# A minibinder against a DprA winged helix domain-containing protein

The binder covers a surface of helices and loops where arginines and lysines surround methionine and aromatic side chains. This surface belongs to a DprA winged helix domain-containing protein from Oscillospiraceae, and the sequence shown may be only part of the protein.

Target sequence: MAQRNNIVFWMWAQQAFGPGSGTPWHIYKSFPGGLEGFYRAGPRCWNRLDYVSEVQTESLAVCTAEEAMARLEYALRLGWQVVTPECEQYPQELRNISDPPAVLYIKGAEPRGLTGPKVAVAGARKALPESLDAARSIGYQLATAGGVVVTGEAVGVDAGVMEGVIAAGGRAVCVLPVDLSSPYMAKTAHLRRRVLEQGGALMTEYFSQRSPAQGGFQLRNRLITGLCPKVVLIQAAEKSGTMIYARHAAGQGRRLYVFPGPEGAGEFAGSRRLLREGAVPVYSGSEVLGTDRAIAMETPTAVKSPEGEPPKKQGLPERQELSFEQQAVLAQLEEGPHTVDELTEGCGMDPGKLLRLLTRMEMQGLIESAPGRRYSRPLKL

Starting binder, 63 residues in four helices: MDDFKIEMIEFFIELYENGLDDEEIIEKLYKNFGKLLSEEELKKFFSKYFDDDAYDIFKEIIK

The two are predicted to dock like this:
Amino acid sequence: MAQRNNIVFWMWAQQAFGPGSGTPWHIYKSFPGGLEGFYRAGPRCWNRLDYVSEVQTESLAVCTAEEAMARLEYALRLGWQVVTPECEQYPQELRNISDPPAVLYIKGAEPRGLTGPKVAVAGARKALPESLDAARSIGYQLATAGGVVVTGEAVGVDAGVMEGVIAAGGRAVCVLPVDLSSPYMAKTAHLRRRVLEQGGALMTEYFSQRSPAQGGFQLRNRLITGLCPKVVLIQAAEKSGTMIYARHAAGQGRRLYVFPGPEGAGEFAGSRRLLREGAVPVYSGSEVLGTDRAIAMETPTAVKSPEGEPPKKQGLPERQELSFEQQAVLAQLEEGPHTVDELTEGCGMDPGKLLRLLTRMEMQGLIESAPGRRYSRPLKL
Amino acid sequence: MDDFKIEMIEFFIELYENGLDDEEIIEKLYKNFGKLLSEEELKKFFSKYFDDDAYDIFKEIIK
Repeated sequence: MAQRNNIVFWMWAQQAFGPGSGTPWHIYKSFPGGLEGFYRAGPRCWNRLDYVSEVQTESLAVCTAEEAMARLEYALRLGWQVVTPECEQYPQELRNISDPPAVLYIKGAEPRGLTGPKVAVAGARKALPESLDAARSIGYQLATAGGVVVTGEAVGVDAGVMEGVIAAGGRAVCVLPVDLSSPYMAKTAHLRRRVLEQGGALMTEYFSQRSPAQGGFQLRNRLITGLCPKVVLIQAAEKSGTMIYARHAAGQGRRLYVFPGPEGAGEFAGSRRLLREGAVPVYSGSEVLGTDRAIAMETPTAVKSPEGEPPKKQGLPERQELSFEQQAVLAQLEEGPHTVDELTEGCGMDPGKLLRLLTRMEMQGLIESAPGRRYSRPLKL
Repeated sequence: MDDFKIEMIEFFIELYENGLDDEEIIEKLYKNFGKLLSEEELKKFFSKYFDDDAYDIFKEIIK
């Protein structure tokens, strides 16, 4: 009962100040009676504090302790763990970052049950084959050596490192920019299921967040690095979001390792800059942990690409698989390239919606860009 | 809040889920939404999802 009351006040504060705010920790440490005392002090007190805005006061006022308790009971019924700084299982590494989470929601293994060295691994979503091979190999080697890999949910490097951990029968933590029930990132959902089955965990700062919020990826990334004394970056272009991990690692005092990649590749321009700035070059998980290289000999078999070659043809899908709008665009393009304006008139669609449809169709390989701001049917099959 | 900003966020997430790299995402967001937002609004949006310098890269891409 008392432990649940402590959790309730952390959840209440987090909903008002938001994920990534240090204000709940400040209140806990400095306000008479901590967060419970703050709750009982009420809106008149809150309005007088220089670290509480008027909007935050309104947010604090609309959620009662009973509503926060109902949210806690709901989370526990779903089998989620709810972890706050007053809980023994709160990750110690997170206590020392500048913006520690007030609440973590966890599915799977408890943080204290995930024994072993923790290593964050991150990188590009559009990963080169060499980067995927490195991700799988490093993940396999870290897991085989008893390490716990911490990463995100994305395609590319995140997926590759999870595949490596899974192949080793090891454990990973996946930190999400959404709540634990969200369908976000279906393409890698199967990997998260396997992570849970093998005794890993899913972790998030969000009670309810179906899609990533603006700024949510960057906020989440601080947890990936903050959980780990060591951070490995596999592929980073110079101005990519992957470079933000390096900034977090530096600000949190974490040791940064970088896979160097092929010389001259633009996809590694940020990686090369980090190496020039002092990041440690690595080619294997054994080098990250400083363990015996004998473990690395088993990695090539387990971490090879599970799929093989990309599809050899880029032809149009059958019409039964296409939406009405997609079929209308393709019909207009039968006679040759068309501008957006011509397609808008011919399809009778809102210009903004058409632009987004055309962008999606291009990504699917259903159409191609042509000279003069036109689109055309693909020439390849 | 304007509906197109919500739509822009949703479209960003869709592009991200499909594995586009940061330059590709920036280019397609500008193509779809660039006339609806001021340069300052675009810079603020990109700073929430990318490196602080991402907008400068974006300006080079659209040149």

All structures and outcomes here are computed, with effects judged by comparing modelled interfaces rather than by experiment. Each design is built on, and compared with, the baseline, meaning the best design so far. Substitutions are always in the binder, and residues numbered above 100 belong to the target.

## Helix 1, helix 2 and the loop after helix 3

What does E14R, in the binder's first helix, do to the starting design?

Prediction: Affinity is lower. E14 lies against the target's R360 and forms a salt bridge with it, whereas R14 finds no lasting partner. The target's R356 also loses its packing against binder F11 and both its packing and its salt bridge with E7. Placing a positive charge opposite these arginines probably pushes this stretch of helix away. The starting design remains the baseline.

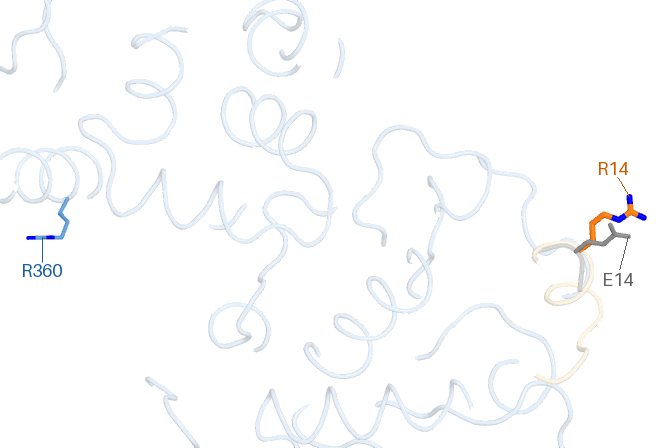
E14R beside target R360, with the old side chain in gray, the new one in orange and target residues in blue. In every panel, a dashed line is a polar contact in that particular model; the text counts only contacts that most of the models share.

How does the binder fare with N32S+F50K, in helix 2 and the loop after helix 3?

Prediction: It binds much worse, and the model cannot place it reliably on the target. In the baseline, N32 rests against the target's L355 and R356 and hydrogen bonds to T359 and the R356 backbone. F50 uses its own backbone to bond to target Q218. Serine may be too short to replace the asparagine, while lysine puts a charge where a ring may support the fold. Either could be responsible, and neither is kept.

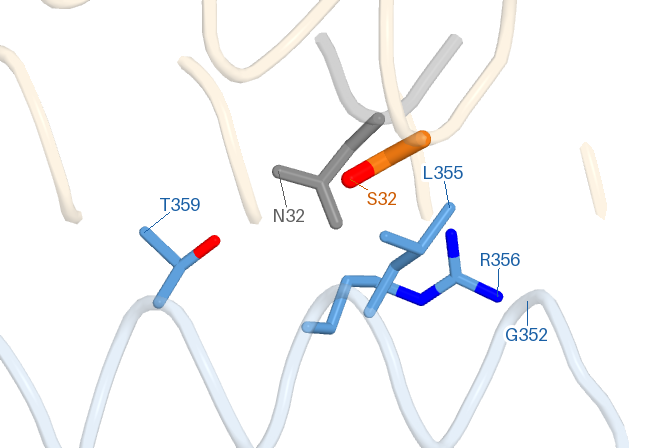
N32S, overlaid on the earlier pose, with target G352, L355, R356 and T359.

What follows from L29A+D51N, in the same helix and loop?

Prediction: Affinity is far lower, with no dependable binding arrangement, so the baseline stands. D51 forms a salt bridge with the target's R247, which neutral asparagine cannot reproduce. L29 has no regular contact with the target, but shrinking it could leave a cavity within the binder. The pair does not distinguish the loss of charge from the loss of bulk.

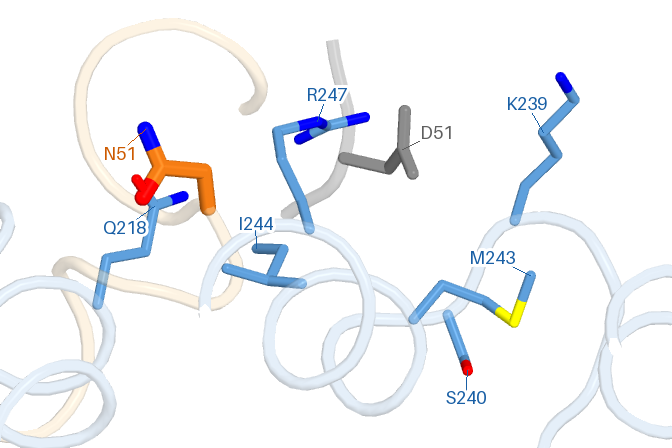
D51N, overlaid on the earlier pose, near target Q218, K239, S240, I244 and R247.

Y16F+F45Y removes a hydroxyl in helix 1 and adds one in helix 3. What is the result?

Prediction: The design binds much worse and its placement becomes uncertain. Y16 nestles against the target's R125, M185 and F217, while F45 only grazes Q214. Phenylalanine preserves the ring at 16, so the old contacts do not readily explain the loss. The tyrosine hydroxyl may matter there, or a new hydroxyl at 45 may disturb the binder's packing. Both substitutions are dropped.

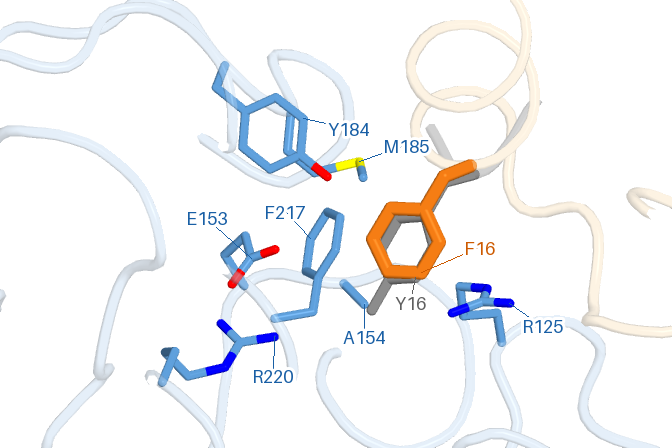
Y16F among target residues including R125, Y184, M185, F217 and R220.

## The loop after helix 3, and helix 4

What happens with D52A+E60D, which shortens a side chain in the loop and another in helix 4?

Prediction: Affinity is higher, and this design becomes the baseline. D52 only brushes the target's R247, and E60 has no persistent partner. Neither A52 nor D60 holds a steady contact at this stage, so the contacts leave the gain unexplained. Removing the middle charge from the binder's D51, D52, D53 run might ease repulsion within the loop, but neither substitution is tested alone.

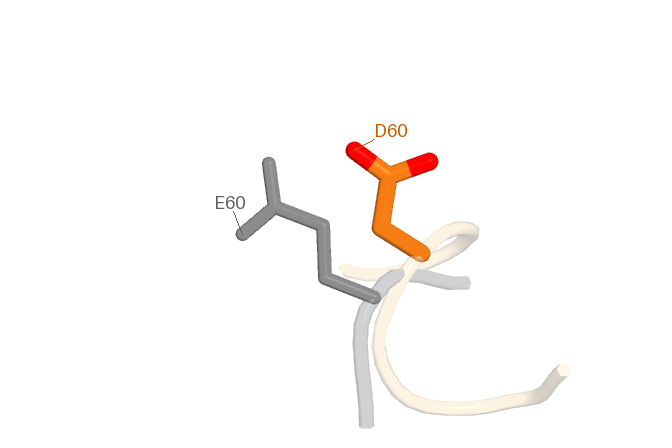
E60D, with no target residue near enough to be drawn.

## The hydrophobic side chains of helix 1

How does the new baseline respond to F11W+Y16Q?

Prediction: It binds far worse, and no convincing complex emerges. F11 sits against the target's R356, T359 and R360, where a flat ring can cover the nonpolar parts of the side chains. Tryptophan may be too large for that space. Glutamine at 16 is polar but lacks the ring that meets target R125, M185 and F217. Together with the Y16F design, this is consistent with a preference for tyrosine, without establishing it. The baseline is unchanged.

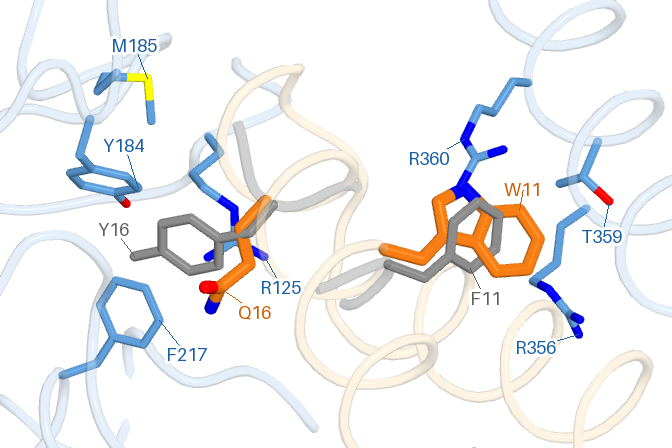
Y16Q and F11W, overlaid on the earlier pose, with target R125, Y184, M185, F217, R356, T359 and R360.

What if two neighboring rings become aliphatic, as in F11I+F12L?

Prediction: Affinity is much lower, and the binder's position is unresolved. F11 normally covers the target's R356, T359 and R360, and F12 meets its F217. Isoleucine and leucine are still hydrophobic, but they are smaller and lack a flat aromatic face. Shape therefore seems to matter at one or both positions. Both phenylalanines stay.

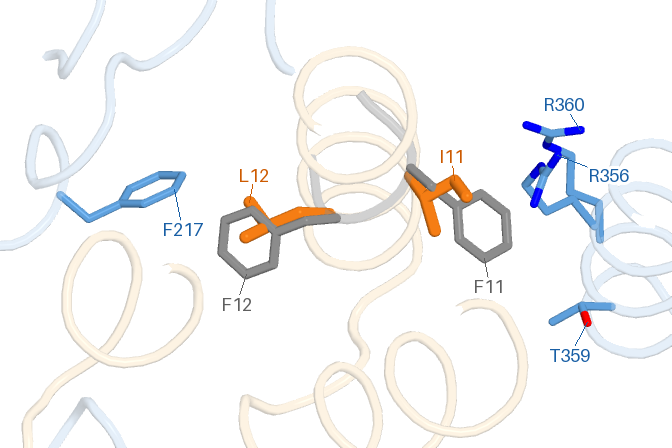
F11I and F12L, overlaid on the earlier pose, with target F217, R356, T359 and R360.

What does swapping leucine for its isomer, L15I, do?

Prediction: The binder binds much worse, with no trustworthy placement on the target. L15 presses against the target's M363. Isoleucine is the same size but branches closer to the backbone, which may crowd the helix or spoil the fit to the methionine. Because this substitution comes alone, the loss can be assigned to position 15. Leucine is retained.

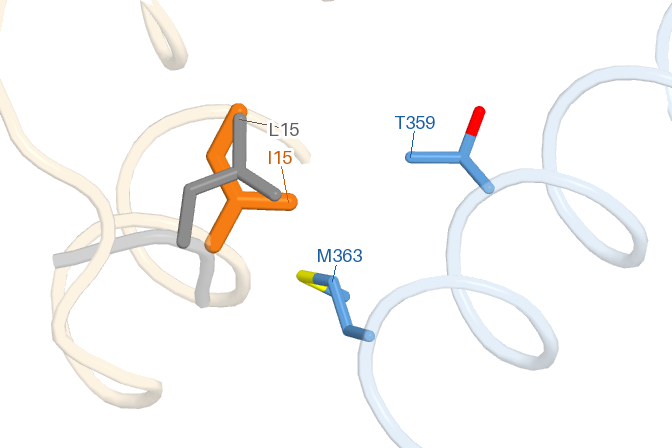
L15I beside target T359 and M363.

## The start of helix 2 and its flanks, and the end of helix 3

E14D+D22E shortens an acid in helix 1 and lengthens one in helix 2. How does it compare?

Prediction: Affinity is far lower, and the model settles on no clear complex. E14 pairs with the target's R360. D22 forms a salt bridge with target R125 and a hydrogen bond to the G241 backbone. Both charges survive the exchange, which suggests that reach matters: D14 may fall short, E22 may overshoot, or both. The baseline holds.

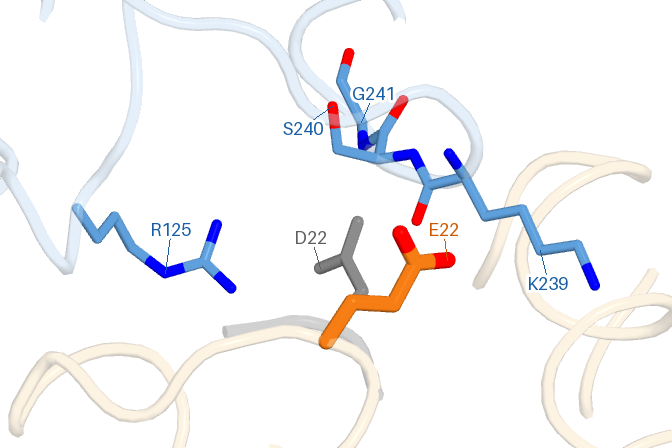
D22E, overlaid on the earlier pose, with target R125, K239, S240 and G241.

What is the effect of a larger ring in helix 3, Y49W?

Prediction: The design binds better and takes over as the baseline. Y49 in the preceding baseline lies against the target's A213 and Q214, and W49 keeps the same partners. The broader ring may cover this loop more fully. The gain comes despite the loss of the salt bridge between binder D51 and target R247, so that bridge is dispensable here. This also cautions against blaming D51N alone for the earlier loss with L29A.

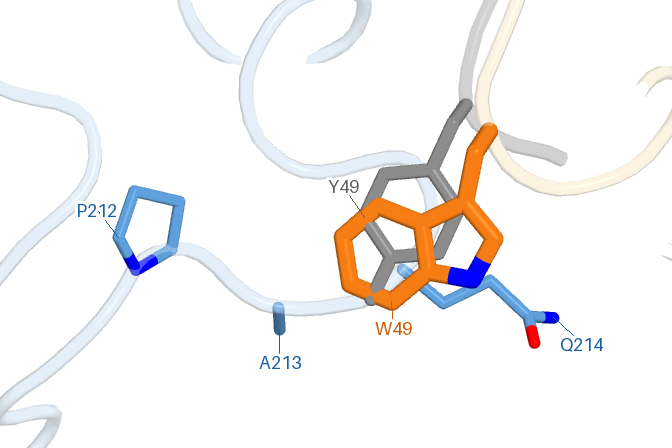
Y49W beside target P212, A213 and Q214.

What about L20R+D22T, in the loop after helix 1 and at the start of helix 2?

Prediction: Affinity is much lower, without a reliable bound structure, and the pair is set aside. The L20 backbone hydrogen bonds to the target's R125, while D22 engages R125 and the G241 backbone. Arginine could keep the backbone bond, but brings positive charge near R125 just as threonine removes the negative charge. The resulting electrostatics are a plausible cause.

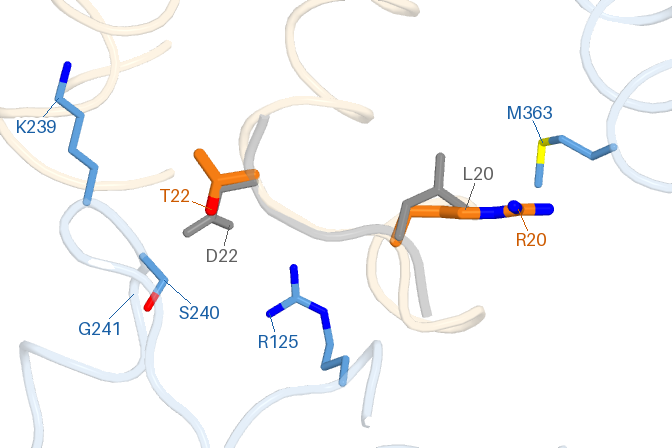
D22T and L20R, overlaid on the earlier pose, with target R125, K239, S240, G241 and M363.

How does D22N+E24R, both in helix 2, turn out?

Prediction: It binds far worse, and where it would sit is unclear. D22 and E24 form salt bridges with the target's R125 and K126, respectively. Asparagine keeps roughly the shape of aspartate without its charge, and R24 would face a like charge. Glutamate, threonine and asparagine at 22 all accompany large losses, suggesting that both length and charge matter, although each comes with a second substitution. The baseline keeps both acids.

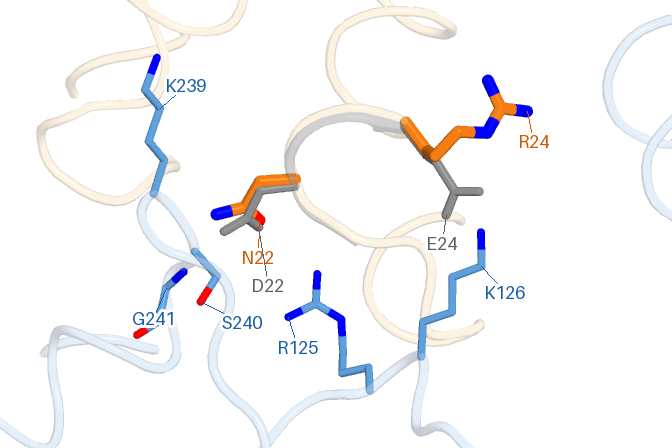
D22N and E24R, overlaid on the earlier pose, with target R125, K126, K239, S240 and G241.

What comes of E17T+K48G, which trims side chains in helices 1 and 3?

Prediction: Affinity is higher, and both substitutions are carried forward. T17 keeps E17's packing on the target's Y184 and M185 but gives up its hydrogen bond to the M185 backbone. K48 leans on target Q214, whereas G48 makes a backbone-to-backbone hydrogen bond with G215. Elsewhere, binder G19 gains a backbone bond with target K126 and D51 settles against F217, while I13 loses touch with Y184. Smaller side chains may let the backbones approach more closely, though the credit cannot be divided between them.

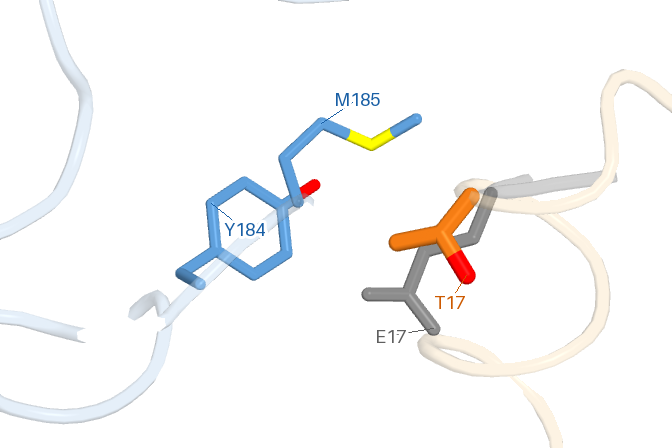
E17T beside target Y184 and M185.

## The whole interface

The best design overall is E17T+K48G+Y49W+D52A+E60D. It is predicted to bind far better than the starting binder, and its interface is modelled with confidence.

Final sequence: MDDFKIEMIEFFIELYTNGLDDEEIIEKLYKNFGKLLSEEELKKFFSGWFDADAYDIFKDIIK

In this complex, binder A52 rests on target S240 and D60 forms a salt bridge with K239, contacts absent when those substitutions first appear. Target R247 now pairs with binder D53, while D51 hydrogen bonds to target N221.

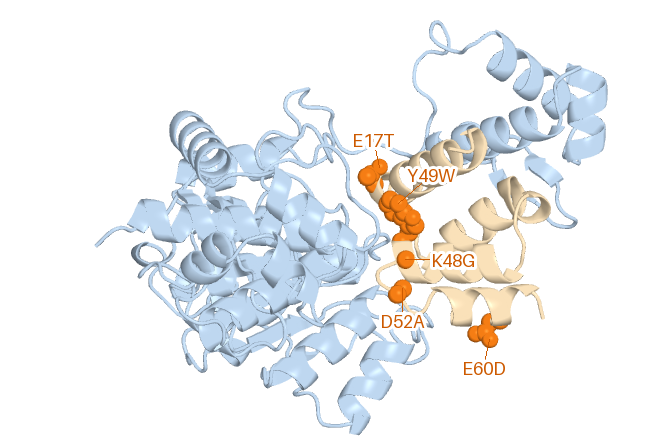
The final complex, with the target in pale blue, the binder in pale orange and side chains that differ from the start as orange spheres.

## What this target wants

The predictions favor acids opposite the target's basic residues: binder E7 at R356, E14 at R360, D22 at R125, E24 at K126, and D53 and D60 at R247 and K239. They also favor keeping the hydrophobic face of helix 1, with F11 against T359 and R360, F12 and Y16 against F217, and L15 against M363. Binder N32 supplies hydrogen bonds beside this face. Along the target's A213 to G215 loop, the preferred binder has a broad tryptophan at 49 next to glycine at 48, accompanied elsewhere by small residues at 17 and 52.

The evidence is most direct for tryptophan at 49 and against arginine at 14 and isoleucine at 15, since each is tested alone. The paired designs further suggest avoiding positive charge near target R125 and K126, replacements for the aromatic residues at binder positions 11, 12 and 16, and changes in the length of the acids at 14 and 22.